A Nanobody on the Helical Surface of the Regulator immR

The surface covered in this study was a compact patch built mostly from short helices and the loops between them. It mixed three kinds of chemistry: greasy side chains, acidic residues, and a few basic residues near the edges. The target was immR, an HTH-type transcriptional regulator from Peptoniphilus, a member of a family that typically binds DNA. The binder was a nanobody, a single antibody domain that makes most of its contacts through three loops, CDR1, CDR2 and CDR3. No laboratory measurement stands behind what follows: the structures and the verdicts on the edits alike were computed with a structure prediction model.

Target sequence: MLSFGARLKNLRISSDMTQLDLSKKLNVSRATVGRYETEERFPDKETLIKLADIFNVSLDFLLGREYKNINISSITLNDSLDPYSVSTFIHEILLENLKKLNIETNIINDSSFLNNVITYGLQAGLKIYLLEKNQNM

Starting nanobody sequence: QVQLQESGGGLVQAGGSLRLSCAASGISISNLVVAWYRQTPGKQRERIAIIFLDGDTDYVDSVKGRFTISRDDAKNTMYLQMNSLIPEDTAVYYCNLRKMIGEGALVFWGRGTQVTVSS

Here is the predicted structure of the unmutated complex.
Amino acid sequence: MLSFGARLKNLRISSDMTQLDLSKKLNVSRATVGRYETEERFPDKETLIKLADIFNVSLDFLLGREYKNINISSITLNDSLDPYSVSTFIHEILLENLKKLNIETNIINDSSFLNNVITYGLQAGLKIYLLEKNQNM
Amino acid sequence: QVQLQESGGGLVQAGGSLRLSCAASGISISNLVVAWYRQTPGKQRERIAIIFLDGDTDYVDSVKGRFTISRDDAKNTMYLQMNSLIPEDTAVYYCNLRKMIGEGALVFWGRGTQVTVSS
Repeated sequence: MLSFGARLKNLRISSDMTQLDLSKKLNVSRATVGRYETEERFPDKETLIKLADIFNVSLDFLLGREYKNINISSITLNDSLDPYSVSTFIHEILLENLKKLNIETNIINDSSFLNNVITYGLQAGLKIYLLEKNQNM
Repeated sequence: QVQLQESGGGLVQAGGSLRLSCAASGISISNLVVAWYRQTPGKQRERIAIIFLDGDTDYVDSVKGRFTISRDDAKNTMYLQMNSLIPEDTAVYYCNLRKMIGEGALVFWGRGTQVTVSS
């Protein structure tokens, strides 16, 4: 996948930042930002935390660590299966997973997101669930 | 469908003020990078004001202290307050939004609004 330097450069460019803009936020030289992006130099711990905050990303995303699982166990359905309680529960799971994947939560307002991500994700989840139920029956 | 509509431009005398608005529909501006650009004929668009993801603002030197970028997420609208205008501020002004998707972004532009500053 992309190197740290390439990921940093992509984040910077995508957020409409010049190397000078980023250098000011990090209190380093513009040349130092260039060296982070070419990987001639790697940021220290404090700078990595600043980068994560500046770009509003997790350290795992910034460093490129792949998520193996999306954990939904911290979200609890408190009510019965009435439509509003289920809708609230699904909305909370969606927001938590978008956060863990470092995807902006306002993407849910995009109709393409609803058709392509929500619909296919539900289909895949149902297929997996049914396969598991058939195996355990 | 995403749409950005600028308003508030027009003719103003030097020393005057204008407030530009950019109303967004089809997308929430919450947690987006928001910026104002301007363009004079024959030149490239210039970013003059930005609100970064962390909420920090920045301006080009030619407008610092005179222009203020702001946003009202409840109204889904961003603004540019332009004070102490000079003829060199004459340009078409564009609002710009960036929605981060992973390490990339979707970029949206307004249609532009003319600002003309007479001496």

Residues were numbered sequentially along each chain, so the nanobody numbers do not follow an antibody scheme.

In the starting model, the middle of the patch was the target's S14, S15 and D16. The binder's V33, in CDR1, packed on S15, while R98, in CDR3, hydrogen-bonded to the backbone of S14 and formed a salt bridge with D16. Two framework residues also reached D16: Y37 by a hydrogen bond and R47 by a salt bridge that extended to D21. On one side, the CDR2 residues D54 and D56 paired with the target's K25, F52 packed on M17, D21 and K25, and L53 packed on F55. On the other side, CDR3 placed M100 on L11, S14 and S15, A105 on S14, and E103 among R7, N10, L11 and F61. One binder residue looked awkward: D58 sat close to the target's D21, like charge near like charge. Each mutant below was compared with the best design at that point, called the template.

The first mutant carried A35R, in CDR1. A35 was a small residue that only just reached the target's D16. Applied to this binder, A35R is predicted to be strongly detrimental to binding the target. The model gave no reliable placement for R35, so there were no new contacts to read. A likely reason is size, since a long charged side chain replaced a very small one at a closely approached spot. The template stayed as it was.

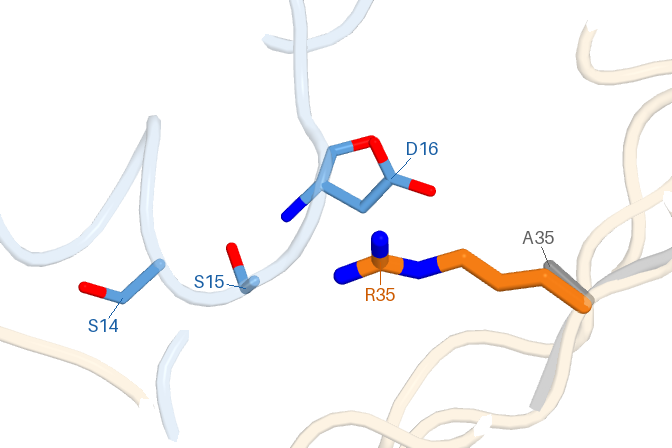
Close-up of A35R, with the old side chain in gray, the new one in orange and the target's S14, S15 and D16 in blue. Each close-up shows one of several predicted models, with close polar atoms joined by dashes; the text follows the consensus of the predictions, so the two can differ.

The next mutant carried R98H, in CDR3. R98 hydrogen-bonded to the backbone of the target's S14, and packed on D16 while forming a salt bridge with it. If I had to sum up R98H in a word, it'd be worse, and by a wide margin in the prediction. Again the model could not place the new side chain with confidence. Histidine is shorter than arginine and often uncharged, so it was probably a poor substitute opposite an acidic residue. R98 was kept.

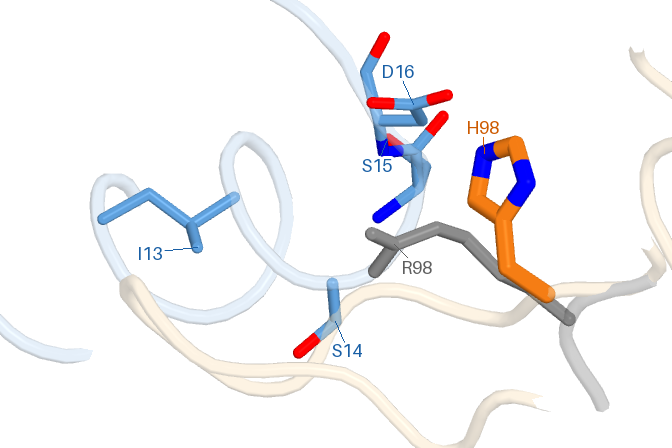
Close-up of R98H, with the target's I13, S14, S15 and D16.

The third mutant carried E103L, also in CDR3. E103 packed on the target's R7, N10, L11 and F61, formed a salt bridge with R7, and hydrogen-bonded to S14 through its own backbone. The verdict on E103L is improved binding, as a prediction. L103 still packed on R7, L11 and F61 and kept the backbone hydrogen bond, but the salt bridge with R7 and the packing on N10 were gone. The pose shifted, and R98 lost its salt bridge with D16. The gain probably came from placing a nonpolar side chain against L11 and F61, which outweighed the lost charge pairing. E103L was carried forward into the template.

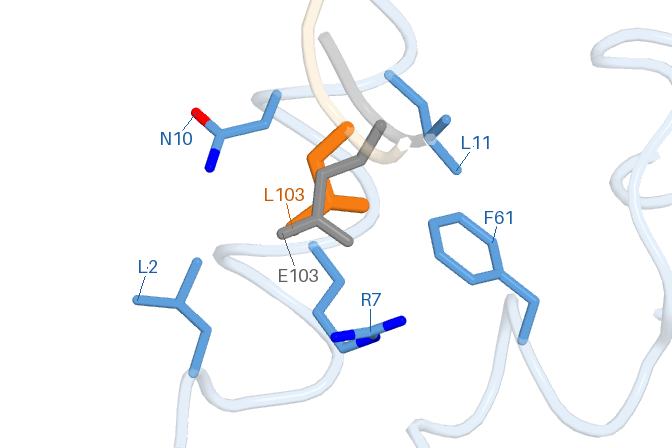
Close-up of E103L, with the target's L2, R7, N10, L11 and F61.

The following mutant paired two CDR3 edits, G104S and V107F. G104 made only a marginal contact with the target's S14, and V107 had no steady contact. Mutation: G104S with V107F; predicted binding call: weakened relative to the template. S104 touched S14 as lightly as glycine had, and F107 found no steady partner. The pose shifted and R98 even regained its salt bridge with D16, so the contacts do not explain the loss. Nor can it be assigned to either edit. The template was unchanged.

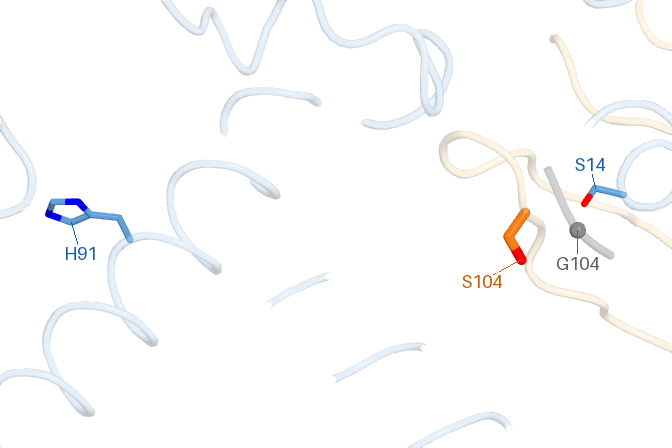
Close-up of G104S, with the target's S14 and H91.

The next mutant combined D58S in CDR2 with G102L in CDR3. D58 was the acidic residue near the target's D21, and G102 lightly touched L11 and F61. The way I see it, D58S with G102L is a predicted loss for binding. S58 made only slight contact with D21, so the like charges were gone, while L102 packed on F61 and H91. The pose moved and L103 lost its packing on L11. One possible reading is that the bulkier L102 disturbed its neighbor, though the two edits were never separated. Neither was kept.

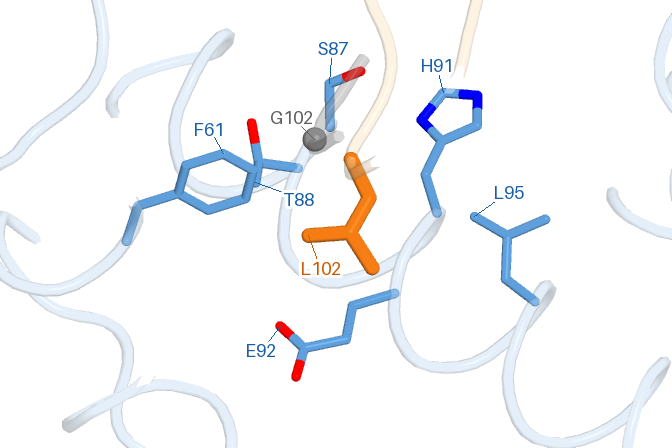
Close-up of G102L, with the target's F61, S87, T88, H91, E92 and L95.

Position 58 came up again in a mutant with D58M and I101F. D58 still faced the target's D21, and I101, in CDR3, had no steady contact. Applied to this binder, D58M with I101F is predicted to be about neutral for binding the target. M58 packed on D21 and K25, F101 touched nothing steadily, and the pose shifted. Removing the like charge and adding packing brought no visible net gain, although one edit could have masked the other. The template stayed in place.

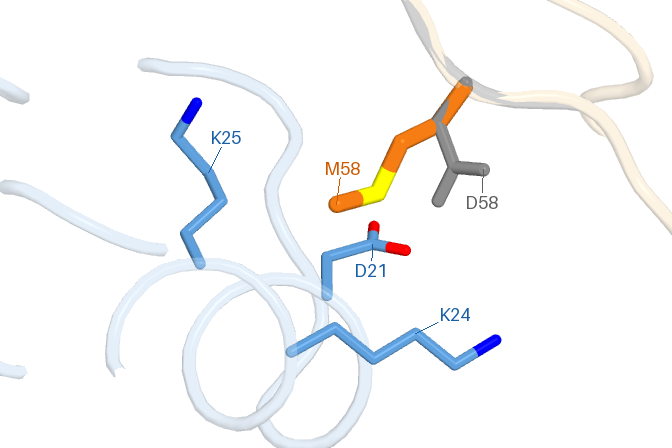
Close-up of D58M, with the target's D21, K24 and K25.

Then came a mutant with L32N in CDR1 and F52W in CDR2. L32 had no steady contact, whereas F52 packed on the target's M17, D21 and K25. If I had to sum up L32N with F52W in a word, it'd be better, on the model's prediction. W52 held all three of those contacts and added D16, while N32 still touched nothing steadily. Elsewhere the binder's D54 came to pack on the target's I54, R98 regained its salt bridge with D16, and L103 reached N10. In exchange, I50 lost its packing on D16 and M100 lost L11. The larger aromatic surface of tryptophan may have helped, but L32N was never tested alone. Both edits joined the template.

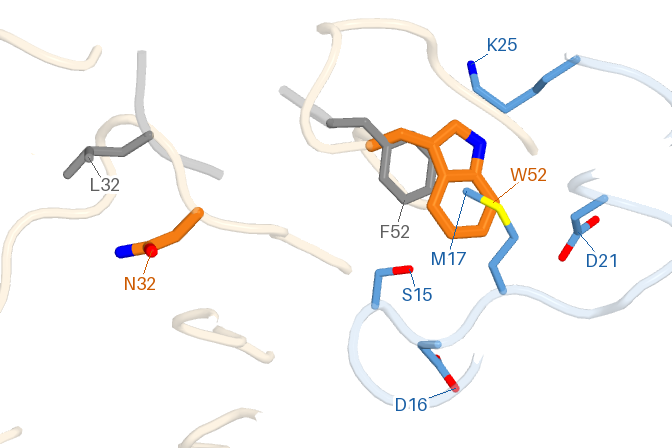
Close-up of F52W and L32N, with the target's S15, D16, M17, D21 and K25.

The next mutant carried K99S and I101N, both in CDR3. Neither K99 nor I101 had a steady contact with the target. The verdict on K99S with I101N is greatly reduced binding, as predicted. S99 and N101 had no steady contacts either, and the pose shifted. The listed contacts offer no explanation for so large a drop. It does show that residues without direct contacts cannot be assumed free to change. The template was retained.

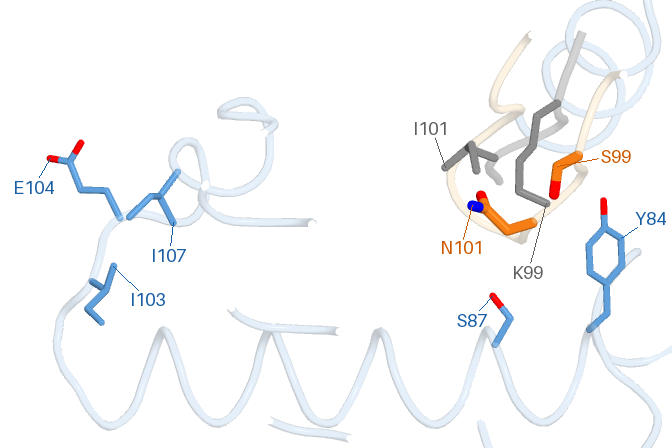
Close-up of I101N and K99S, with the target's Y84, S87, I103, E104 and I107.

A single CDR2 edit followed, L53Y. L53 packed on the target's F55. Mutation: L53Y; predicted binding call: far weaker than the template. Y53 packed on N56 and hydrogen-bonded to it, but the packing on F55 was lost. V33 also came off S15, and L103 came off N10. The new polar contact apparently did not compensate for the lost nonpolar one and the losses elsewhere. L53 remained.

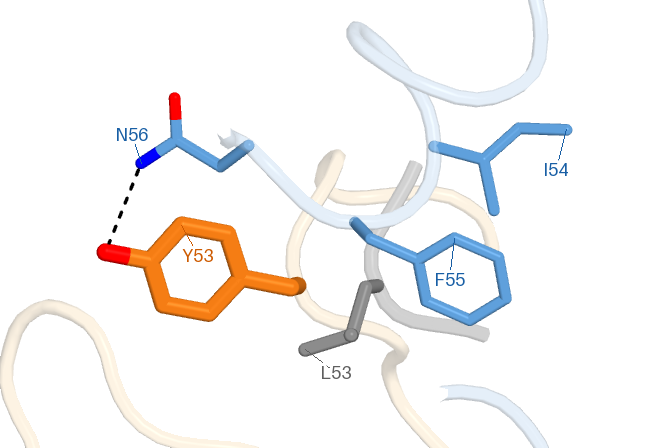
Close-up of L53Y, with the target's I54, F55 and N56.

The next mutant had one edit in CDR1, I29L. I29 had no steady contact with the target. The way I see it, I29L is close to a non-event for binding, as far as the model predicts. L29 also touched nothing steadily. The pose shifted, and M100 regained its packing on L11, with no clear benefit. Isoleucine and leucine are the same size and equally nonpolar, which fits a small effect. The edit was not carried forward.

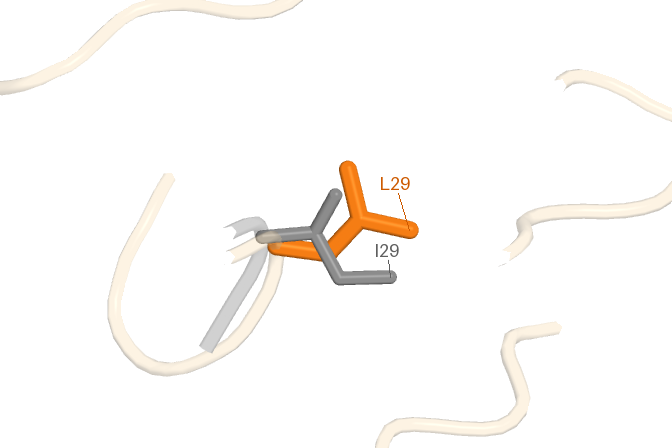
Close-up of I29L, where no target residue is close enough to be drawn.

The mutant after that combined D54G in CDR2 with I101V in CDR3. The binder's D54 formed a salt bridge with the target's K25 and packed on the target's I54, while I101 had no steady contact. Applied to this binder, D54G with I101V is predicted to be detrimental to binding the target. G54 had no steady contact, V101 gained none, and V33 lost its packing on S15 as the pose shifted. Loss of the acidic partner for K25 is a plausible cause, but I101V was not tested separately. The template kept D54 and I101.

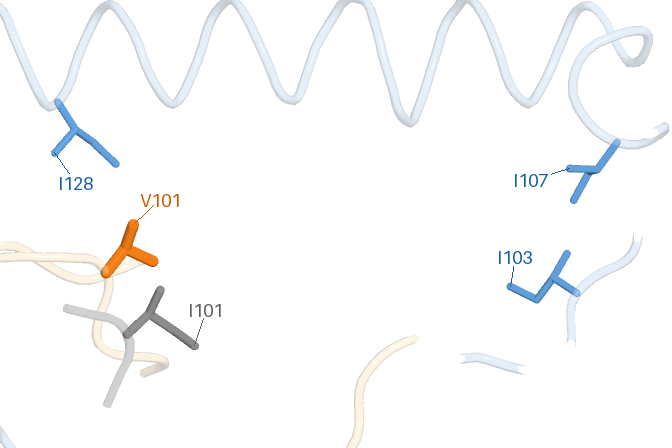
Close-up of I101V, with the target's I103, I107 and I128.

R98 was then edited again, as R98M, together with A105S, both in CDR3. R98 held the backbone of the target's S14 and the acidic D16, and A105 packed on S14. If I had to sum up R98M with A105S in a word, it'd be worse, and the predicted drop was large. No dependable pose emerged for either new residue. Methionine has no positive charge to offer D16, a likely contributor, though the share due to A105S is unknown. Both original residues stayed.

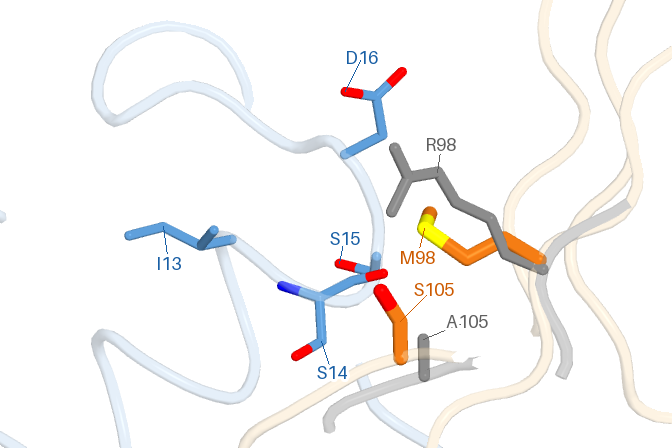
Close-up of R98M and A105S, with the target's I13, S14, S15 and D16.

The next mutant carried L103I and A105I in CDR3. L103 packed on the target's R7, N10, L11 and F61 and made its backbone hydrogen bond to S14, while A105 packed on S14. The verdict on L103I with A105I is strongly reduced binding, by prediction. The model could not settle on a placement for either isoleucine. The added bulk at position 105 may have been hard to fit, but a change of side-chain shape at 103 could also have mattered. The template kept L103 and A105.

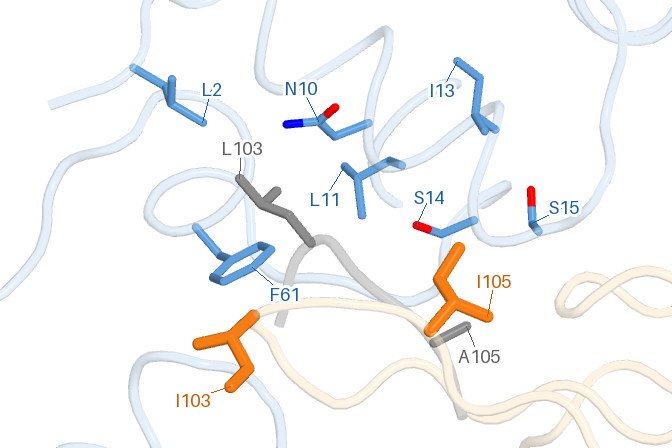
Close-up of L103I and A105I, with the target's L2, N10, L11, I13, S14, S15 and F61.

I29L then returned with a partner, V33L, both in CDR1. I29 had no steady contact, and V33 packed on the target's S15. Mutation: I29L with V33L; predicted binding call: improved relative to the template. L33 still packed on S15, and L29 still had no steady contact. The pose shifted, L53 added packing on N56, and M100 regained L11. Since I29L alone had been about neutral on this same template, V33L, with its slightly larger nonpolar side chain, probably supplied most of the gain, unless the two edits worked together. Both were carried forward.

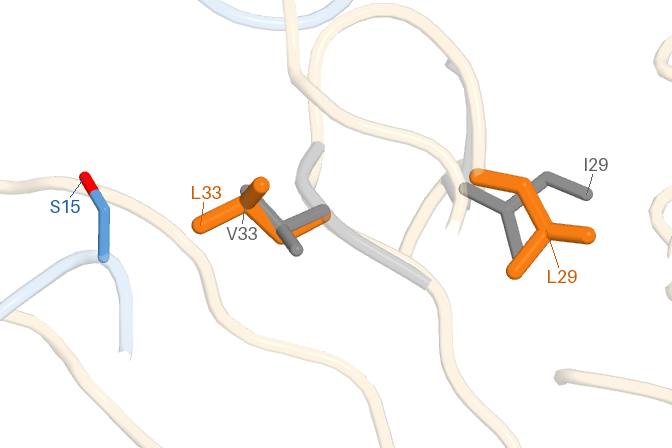
Close-up of V33L and I29L, with the target's S15.

The last mutant edited the same CDR1 position again, as L33N. L33 packed on the target's S15. The way I see it, L33N is a loss for binding, again as a prediction. N33 hydrogen-bonded to the backbone of S15 in place of the packing, the pose shifted, and L53 lost its contact with N56. One new hydrogen bond apparently did not repay the loss of nonpolar contact. L33 stayed.

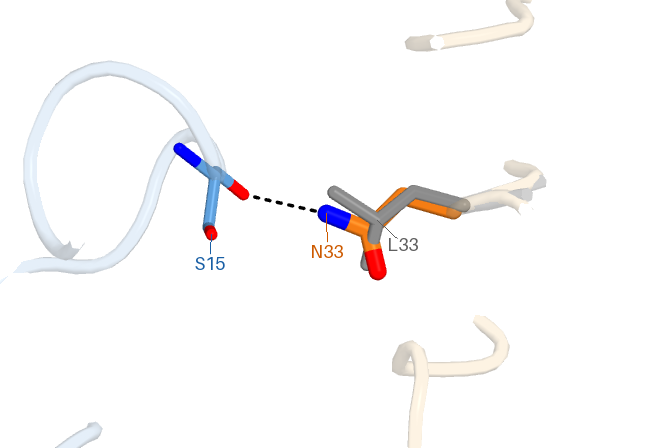
Close-up of L33N, with the target's S15.

The best design was therefore the one holding I29L, L32N, V33L, F52W and E103L, and it was predicted to be far better than the starting nanobody, with a confidently modelled interface.

Final nanobody sequence: QVQLQESGGGLVQAGGSLRLSCAASGISLSNNLVAWYRQTPGKQRERIAIIWLDGDTDYVDSVKGRFTISRDDAKNTMYLQMNSLIPEDTAVYYCNLRKMIGLGALVFWGRGTQVTVSS

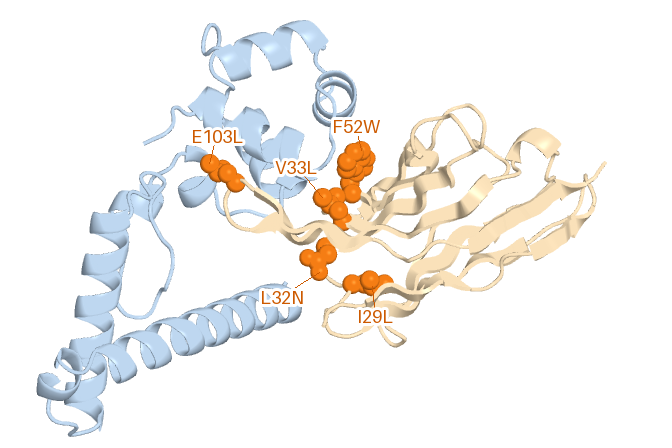
The whole final complex, with the target in pale blue, the binder in pale orange and the side chains that differ from the start as orange spheres.

What does this target want from a binder? The predictions favor a nonpolar residue at binder position 103, facing the target's L11 and F61. Leucine did better there than glutamate, while isoleucine failed only in company with A105I. They also favor leucine at 53, against F55, and leucine at 33, against S15, where asparagine was worse. At 52, a broad aromatic residue over D16, M17, D21 and K25 looks favorable, with the reservation that F52W arrived together with L32N.

Charge matters at the center. Arginine at 98 is the predicted choice beside S14 and D16, since neither histidine nor methionine gave a usable pose, the latter alongside A105S. Its salt bridge with D16 came and went between models and was absent from the final one, so its hydrogen bond to the backbone of S14 and its packing on D16 may matter as much. An acidic residue at 54 suits K25, though the evidence comes from a paired edit. Y37, R47 and D56 also make polar or charged contacts in the final model, but they were never varied.

The predictions advise against a large charged residue at 35, and against trading nonpolar contacts at 33 or 53 for a single hydrogen bond. They urge caution about bulk at 102 and 105, and about changing 99 and 101 together, even though those two residues touch nothing steadily. Position 58 remains open: relieving the like charge near D21 never brought a predicted gain, but each attempt had a second edit beside it.